The site on this bacterial Rrf2 family transcriptional regulator poses a mixed chemical problem. Basic R48, R51, R59 and R78 and acidic E56, E73, E81 and E84 lie among nonpolar side chains and exposed backbone. An antibody must cover the greasy surface while compensating any polar group it strips of water.

Target: MLRISDAASIGMHAMIYMAAWPGRLLATAEVAEALHVSEAHLSKVLQRLHRVGLVEAVRGPKGGFRLTVAPEECTLLRVFESIEGPLVESTCLLGLPKCDASDCCFGGVLAQVNRIVHEHLASTRLSDVSRIFGRVTGEKR

Starting antibody Fv: VH: EVQLVESGGGLVKPGGSLRLSCAASGYTFGSQLFHWVRQAPGKGLEWIGYINTESGKTHYNEKFKTRFTISVDKAKNSAYLQMNSLRAEDTAVYYCTRFFYTPDAHFYWGQGTLVTVSS VL: DIQMTQSPSSLSASVGDRVTITCRASEDIDDELAWYQQKPGKVPKLLIYDADELETGVPSRFSGTGSGTDYTLTISSLQPEDVATYFCQQLGSNTYTFGQGTKLEIK

The two are predicted to dock like this:
């Protein structure tokens, strides 16, 4: 089964949030407040995104992070794999190395779930979901 | 299965120019940056700079900024290091590197290409 | 550019010794520091990232500590295979500078 770490979840949501304001430099505190996560945790995730080139950092008191990608050209799969590495399909819920998928007690359902998730992430752009996220944040004001 | 292969090294006279290439293959999806690093024989590592393959934006170690230029061919998934006005102290092995987050490793290095600047 | 000052430049120790190597950054790098091991003729191998996170497959005798501008790599019990040159690298800015290196030898 696909597992999504806290880092991947926070990173994907941060990228989606930032995609609502492309080109804008966003302070870590602003993003942390919007996502309801600690600044320390978000800062570590943003540094991971910076190291792979999905965001750029600006140092100093008016600093922050901004996207380096056009939201319409970046898929959720790109973001996920930039944080977690390649999406690995598992045929065994227990992760056993010798599990024979043809005799799996789940009847191949894990492979189907993994394919569905992969296809969704690969076909969904940041721009496809940032408008929904931006609408939610706009409603808060 | 990340692979980085540098090429284009060789012997060049002082004042000359040389263009190095870094070809990436295998899994390349999880990073937009190519870094160049060098190591003179018996010496330490020097970070030269990087390029973002999507934005084309570069950052350089100030030491190299005026003589070295990094570029990218996104279609070939390749980065280049153009070196001008070469000097004897530029003799080194030149590596390209990339940061990927995979389950077992974070930083990938090519095997390097040797540049020798000598009369 | 952020300057990284690594010390000592060389070090000789006996098997079983506790070894420490330090790096000082010219600015606060907020734990964005990596440690590398390089054996002769090989490319550098990552040991520690984020100042204290051990890379997969690296023996637990290696550890990293520090914060702000001052960082330390420790080998708790030196082994013969640890003969190498060790480098720190700061990752805390848009430049990614290395320390000068520490050559570690066995007495």
């Amino acid at each position: 089964m696909l597992r999504i770490s806290d880092a991947a979840s926070i990173g994907m949501h941060a990228m989606i949030y930032m995609a609502a304001w492309p080109g804008r430099l966003l302070a870590t505190a602003e993003v942390a407040e919007a996502l309801h996560v600690s600044e320390a945790h978000l800062s570590k995730v943003l540094q991971r995104l910076h190291r792979v080139g999905l965001v750029e950092a600006v140092r100093g008191p008016k600093g922050g992070f901004r996207l380096t990608v056009a939201p319409e050209e970046c898929t959720l799969l790109r973001v996920f794999e930039s944080i977690e590495g390649p999406l690995v399909e598992s045929t065994c819920l227990l992760g056993l190395p010798k599990c024979d998928a043809s005799d799996c007690c789940f009847g191949g359902v894990l492979a189907q779930v993994n394919r569905i998730v992969h296809e969704h992430l690969a076909s969904t752009r940041l721009s496809d979901v940032s408008r929904i996220f931006g609408r939610v944040t706009g409603e808060k004001r | 299965e990340v692979q980085l292969v540098e090429s284009g090294g060789g012997l060049v006279k002082p004042g000359g120019s040389l263009r190095l290439s870094c070809a990436a293959s295998g899994y390349t999806f999880g990073s937009q940056l190519f870094h160049w690093v060098r190591q003179a024989p018996g010496k330490g590592l020097e970070w030269i700079g990087y390029i973002n393959t999507e934005s084309g934006k570069t950052h350089y170690n100030e030491k190299f900024k005026t003589r070295f230029t990094i570029s990218v061919d996104k279609a070939k998934n390749s980065a280049y290091l153009q070196m001008n006005s070469l000097r004897a102290e530029d003799t080194a092995v030149y590596y390209c590197t990339r940061f990927f987050y995979t389950p077992d490793a974070h930083f990938y290095w090519g095997q390097g290409t040797l540049v020798t600047v000598s009369s | 550019d952020i300057q990284m000052t690594q010390s000592p430049s060389s070090l000789s120790a006996s098997v079983g010794d506790r070894v420490t190597i330090t790096c000082r950054a010219s600015e606060d790098i907020d734990d964005e520091l990596a440690w590398y091991q390089q054996k002769p003729g090989k490319v550098p191998k990552l040991l520690i990232y984020d100042a204290d996170e051990l890379e997969t497959g690296v023996p637990s005798r290696f550890s990293g500590t520090g914060s702000g501008t001052d960082y330390t790599l420790t080998i708790s019990s030196l082994q013969p295979e640890d003969v190498a040159t060790y480098f720190c690298q700061q990752l805390g800015s848009n430049t990614y500078t290395f320390g000068q290196g520490t050559k570690l030898e066995i007495k």

Every structure here, and every gain, loss or neutral effect, is a computed estimate rather than a measurement. Numbering runs sequentially along each chain. Antibody residues are marked heavy or light; unmarked residues are the target's. The starting design is the current lead until a mutant replaces it.

## Mutant 1

Heavy Y101L and light Y96L replace two CDR3 tyrosines. The first covers R48 and V52 and hydrogen-bonds to R51; the second lies against H50 and bonds to it. The pair is predicted to be severely damaging. No reliable binding geometry emerges, suggesting that at least one ring matters.

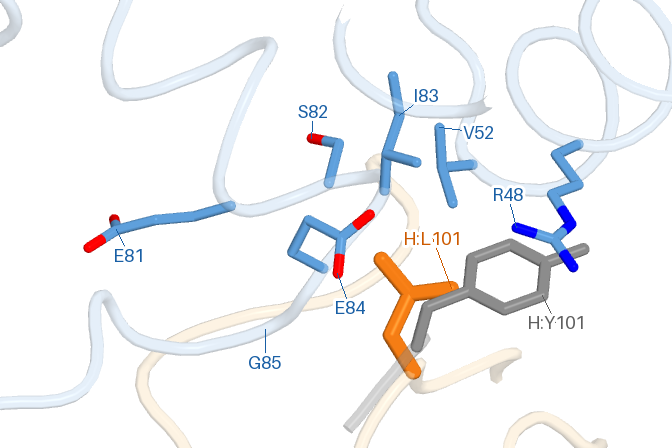
Heavy Y101L near R48, V52 and I83, with the old side chain gray, the new orange and target residues blue. Dashes in these pictures mark polar contacts in a single prediction; some don't hold up in repeat predictions, and the text doesn't count them.

## Mutant 2

Heavy Q32L removes a CDR-H1 glutamine that contacts G53 and R78 and hydrogen-bonds to T68 and, through backbone, V52. Heavy E54Y replaces a CDR-H2 glutamate grazing R78. Predicted to be advantageous, both substitutions enter the current lead. The leucine keeps the backbone bond and meets G53 and L54. The tyrosine covers T68, V69 and E73, bonding to E73 and the A70 backbone. Added buried surface probably helps.

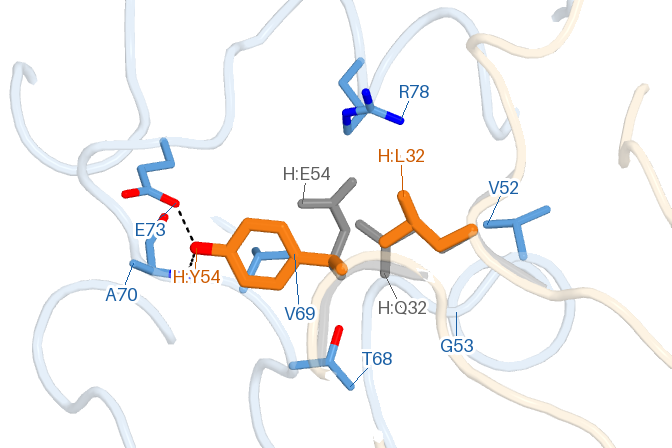
Heavy Q32L and E54Y with V52, G53, T68, V69 and E73.

## Mutant 3

Heavy N52T alters a hydrogen-bond partner of the G53 backbone, and heavy P103R a proline without lasting contact. The result is predicted to be damaging. Threonine rests on T68 without the G53 bond, arginine only brushes E84, and heavy Y54 loses its hydrogen bonds. CDR-H2 may have shifted.

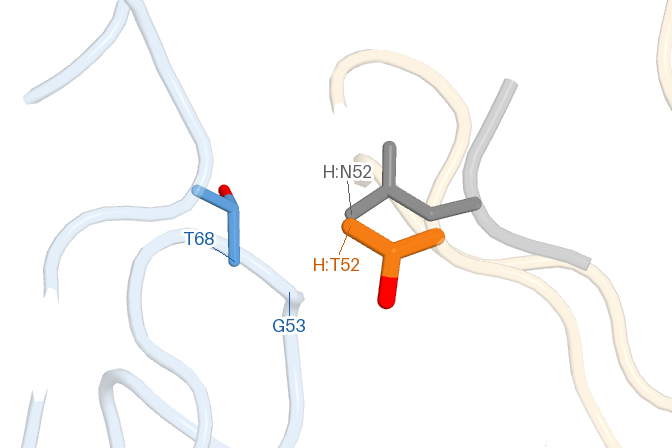
Heavy N52T beside G53 and T68.

## Mutant 4

Heavy G30N enlarges a glycine skimming V52 and S82, while light D30W replaces an aspartate whose backbone bonds to K44. Severe damage is predicted. Asparagine bonds to R78 and E81, and tryptophan meets R59, but heavy F29 leaves L77 and heavy Y27 releases E81. The new contacts apparently cannot repay a disturbed CDR-H1.

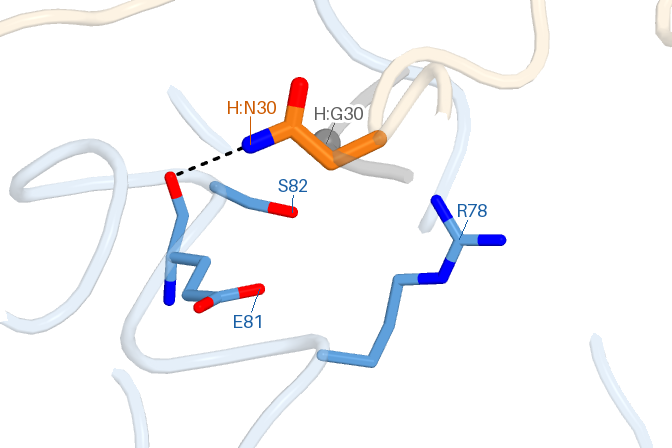
Heavy G30N near R78, E81 and S82.

## Mutant 5

Heavy Y54G and Y101D remove the rings on T68/V69 and R48/I83. Light I29V shortens a residue grazing R59, and light N94Q lengthens one bonded to H50 and the A57 backbone. This set is predicted to be highly damaging. Of these contacts, only the A57 bond survives. Uncovering two patches at once is a likely cause.

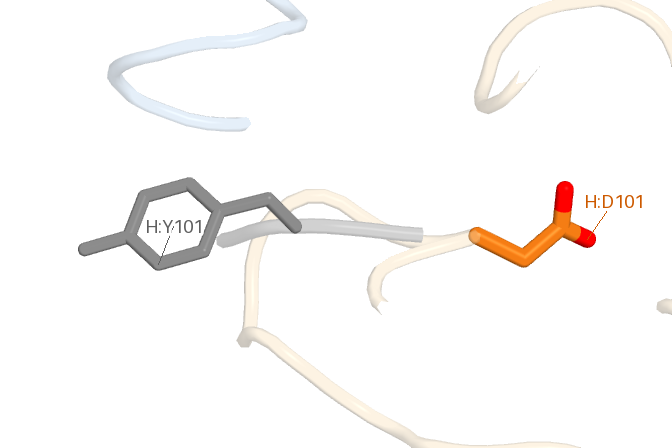
Heavy Y101D, with the old binder laid onto the new pose and no target residue close enough to draw.

## Mutant 6

Heavy Y101R replaces the ring against R48 and I83; light E27D shortens a salt-bridge partner of R59. The prediction is a damaging change. The bridge persists, and arginine bonds to the S82 and I83 backbone, but its charge lies near R48. Repulsion may contribute, as may loosened CDR-H1 contacts.

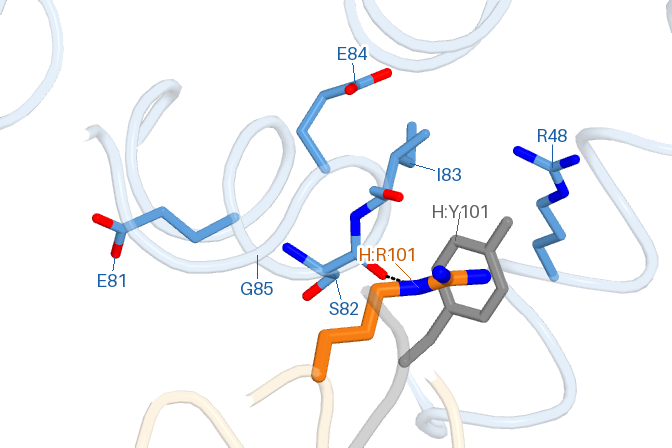
Heavy Y101R near R48, S82 and I83, with the old binder laid onto the new pose.

## Mutant 7

Heavy S31L, F99D and T102Y change residues that respectively graze V52, lie against R51 and lack stable contact. Light E32H removes salt bridges to K44 and R51. Together they are predicted to be damaging. Aspartate now pairs with R51 and tyrosine reaches I83, but histidine retains only Q47 packing, and heavy L32 loses its V52 bond. One new ion pair seemingly cannot offset these losses.

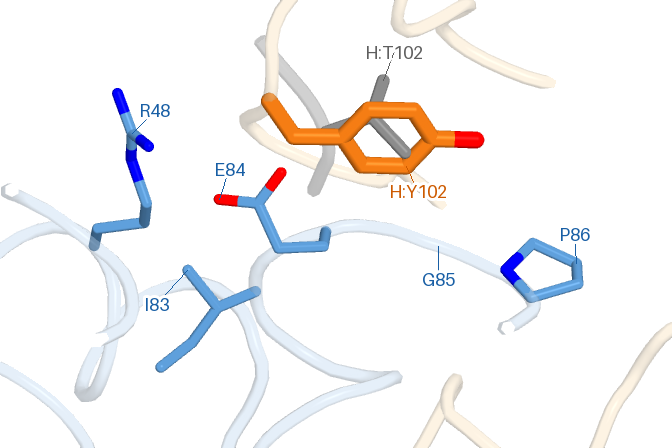
Heavy T102Y near I83, E84 and G85.

## Mutant 8

Heavy S31T and S55N replace serines at the fringes of V52 and T68, respectively. These substitutions are predicted to be advantageous and join the current lead. Threonine settles against V52, asparagine stays peripheral, and light L91 meets R51. Threonine's extra methyl plausibly improves the fit, though neither change is tested alone.

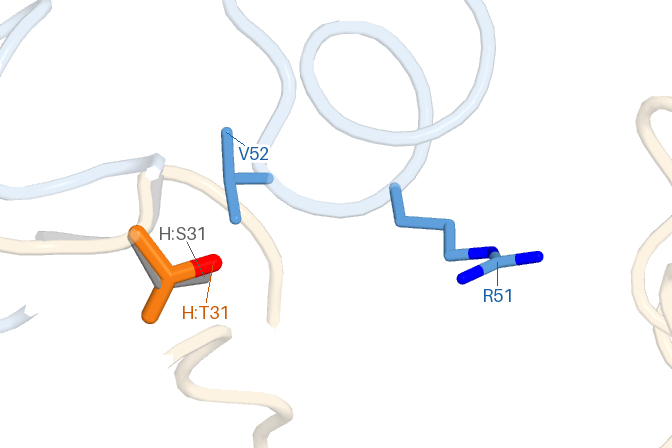
Heavy S31T beside R51 and V52.

## Mutant 9

Heavy F29Q removes the ring lying across L77, R78 and E81. Heavy G30E and light G92W replace glycines whose backbones bond to S82 and R59, respectively, and light E27W removes an R59 salt bridge. The mutant is predicted to be severely damaging. Glutamine keeps only a bond to E81, glutamate skims R78, and light W92 rests on R59. Both CDR-H1 packing and polar support for R59 are lost, probably compounding each other.

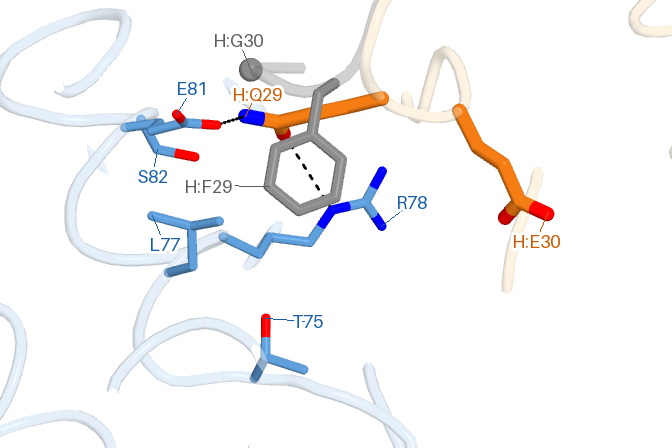
Heavy F29Q and G30E near L77, R78, E81 and S82.

## Mutant 10

Heavy F99L replaces a ring against R51, while heavy T53I, G56L and A105M alter positions without persistent contact. The group is predicted to be advantageous, and all four pass into the current lead. Leucine still meets R51, methionine grazes it, and the other two remain clear. Heavy P103 gains a backbone bond to R48, while light Y96 loses its H50 bond. These contacts do not clearly explain the gain.

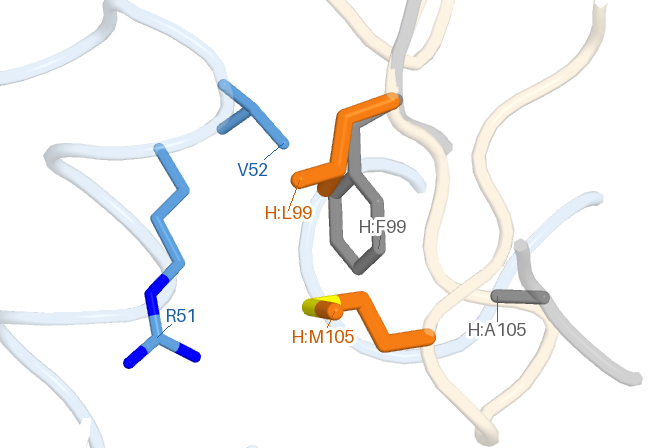
Heavy F99L and A105M near R51 and V52.

## Mutant 11

Heavy F29Y adds a hydroxyl to the ring on L77, R78 and E81. Heavy P103L replaces the proline contacting R48 and E84. Here the predicted damage is large. Tyrosine moves to G85 and P86, leucine forms a backbone bond with I83, and heavy Y101 leaves R48, R51 and V52. Rearrangement of both loops may be responsible.

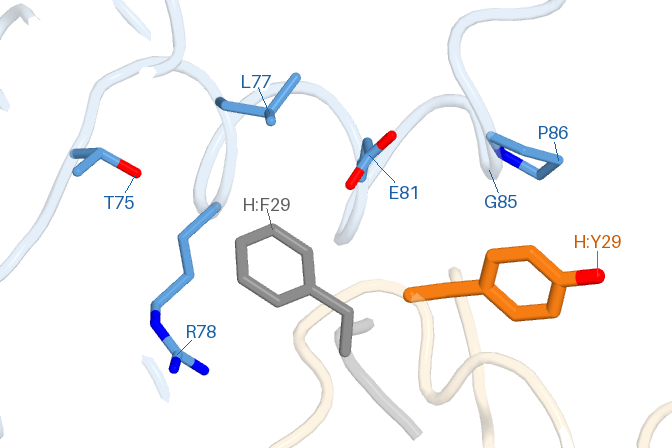
Heavy F29Y with L77, R78, G85 and P86.

## Mutant 12

Heavy Y27R replaces a tyrosine that bonds to E81 and covers P86; heavy T102L, a threonine skirting E84 to P86. The combination is predicted to be very damaging. Arginine pairs with E81 and leucine reaches R48, V52 and I83, yet heavy Y101 loses V52 and heavy F29 loses L77 and R78. The newcomers seem to displace better contacts.

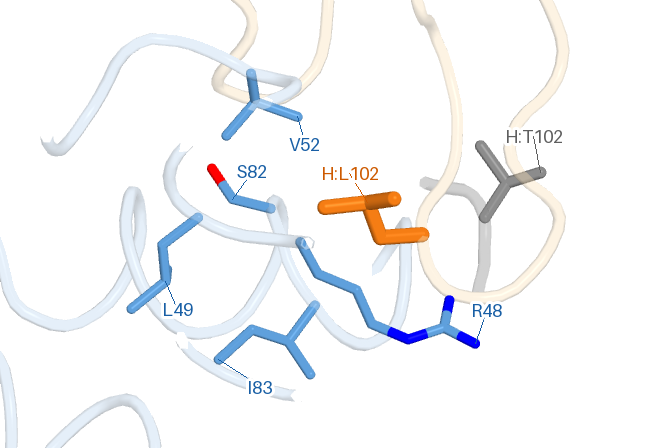
Heavy T102L near R48, V52 and I83, with the old binder laid onto the new pose.

## Mutant 13

Light E32W removes a glutamate bonded to Q47 and paired with R51. Light S93M enlarges a serine just reaching H50 and R59. A strongly damaging effect is predicted. Tryptophan meets Q47, H50 and F65, and methionine meets R59, but the salt bridge and two backbone bonds to R59 disappear. Bulk appears to be a poor replacement for polar partners here.

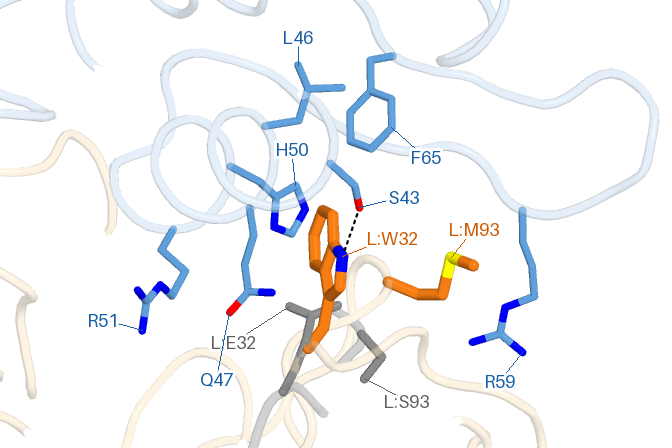
Light E32W and S93M with Q47, H50, R51, R59 and F65.

## Mutant 14

Heavy F29Y and Y54R alter the rings on L77/R78 and T68/V69. Light D30N and Y96L change residues with marginal contact at Q47 and H50/R51, respectively. The set is predicted to be severely damaging. With no dependable model of the complex, the cause stays unclear, although the other mutant carrying light Y96L behaves likewise.

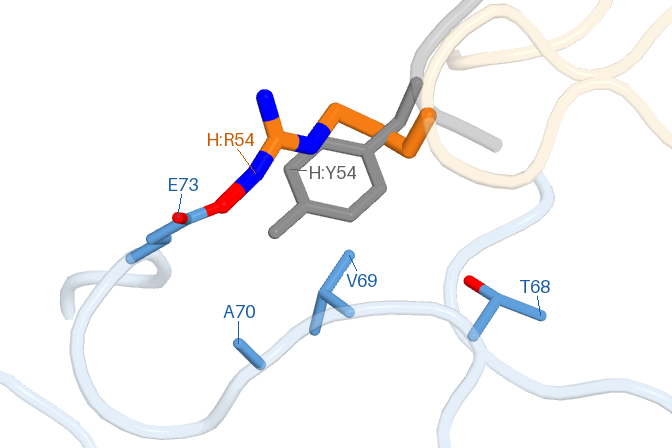
Heavy Y54R near T68, V69, A70 and E73.

## Mutant 15

Heavy F29Y again modifies the ring on L77 and R78, now with heavy T102N beside E84 to P86, light E53N away from the target, and light G92L at a backbone bond to R59. These substitutions are predicted to be tolerated, leaving the current lead in place. Tyrosine's backbone bonds to S82, heavy N102 meets G85, and leucine brushes Q47. New bonds from light D30 and light E32 to K44 may offset the losses. Heavy F29Y is thus not always costly.

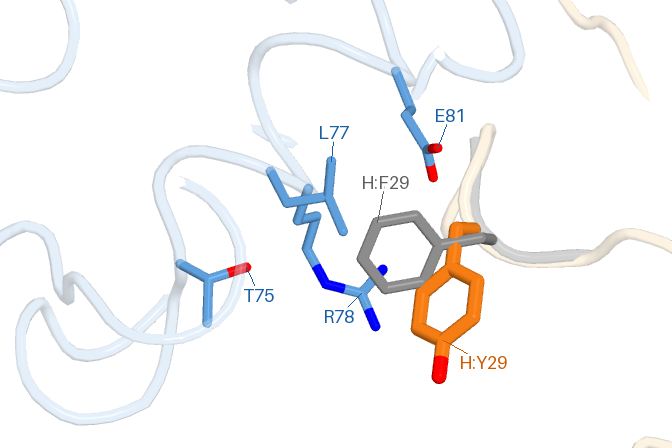
Heavy F29Y near L77, R78 and E81.

## Mutant 16

Heavy Y54L replaces the ring covering T68 and V69 and bonding to A70 and E73. Heavy P103G removes the proline at R48 and E84, while heavy T102N and light D30N change residues grazing E84 and Q47, respectively. The changes are predicted to be tolerated, and the current lead stands. Leucine retains V69, and the rest make only glancing contact. Nonpolar coverage may matter more there than tyrosine's hydrogen bonds.

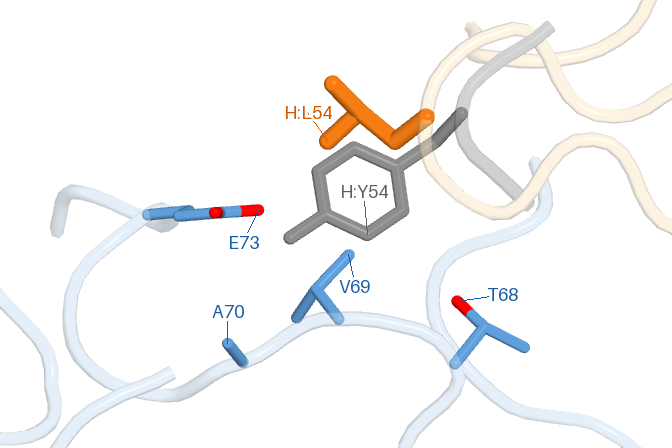
Heavy Y54L near T68, V69 and E73.

## Mutant 17

Heavy L32T and L99G shrink residues against G53 and R51, respectively. Heavy Y50N replaces a ring skimming H50, and light D28M an aspartate whose backbone bonds to R59. This mutant is predicted to be highly damaging. Threonine bonds to the V52 and G53 backbone, the other three lose contact, and heavy F29 slides toward G85 and P86. Lost central packing probably unsettles the interface.

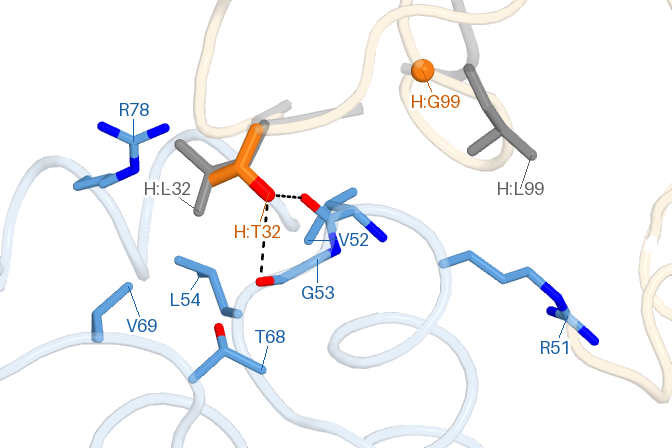
Heavy L32T and L99G near R51, V52 and G53.

## What the target wants

The best design is mutant 10, predicted to be far superior to the start. It carries heavy S31T, Q32L, T53I, E54Y, S55N, G56L, F99L and A105M, with the light chain unchanged.

Final design: VH: EVQLVESGGGLVKPGGSLRLSCAASGYTFGTLLFHWVRQAPGKGLEWIGYINIYNLKTHYNEKFKTRFTISVDKAKNSAYLQMNSLRAEDTAVYYCTRLFYTPDMHFYWGQGTLVTVSS VL: DIQMTQSPSSLSASVGDRVTITCRASEDIDDELAWYQQKPGKVPKLLIYDADELETGVPSRFSGTGSGTDYTLTISSLQPEDVATYFCQQLGSNTYTFGQGTKLEIK

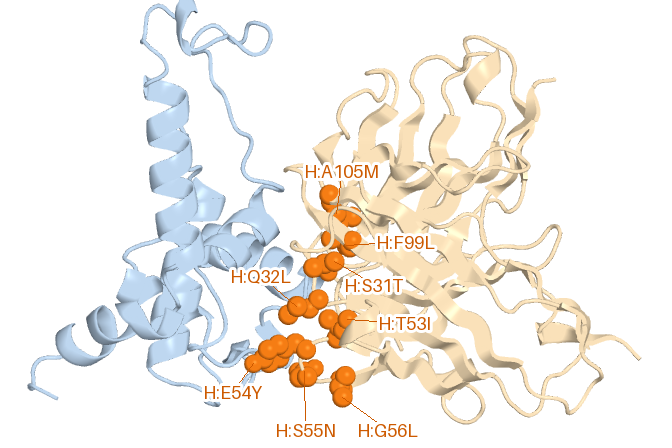
The final complex, target pale blue and binder pale orange, with side chains that differ from the start as orange spheres.

The predictions favor a snug, largely nonpolar heavy-chain surface with polar support from the light chain, although grouped substitutions leave individual contributions uncertain. Around V52 and G53, they favor heavy T31 and L32, with heavy N52 bonding to backbone. They favor tyrosine or leucine at heavy 54 over V69, leucine at heavy 99 against R51, and aromatic rings at heavy 27, 29 and 101 along the stretch from L77 to P86. Acidic light E32 and D50 suit R51, light E27 suits R59, and light Y96 seems worth keeping beside H50.

The predictions disfavor charged replacements for heavy Y101, larger residues at heavy G30, tryptophan in place of the CDR-L1 acids, and any new contact bought by dislodging established ones.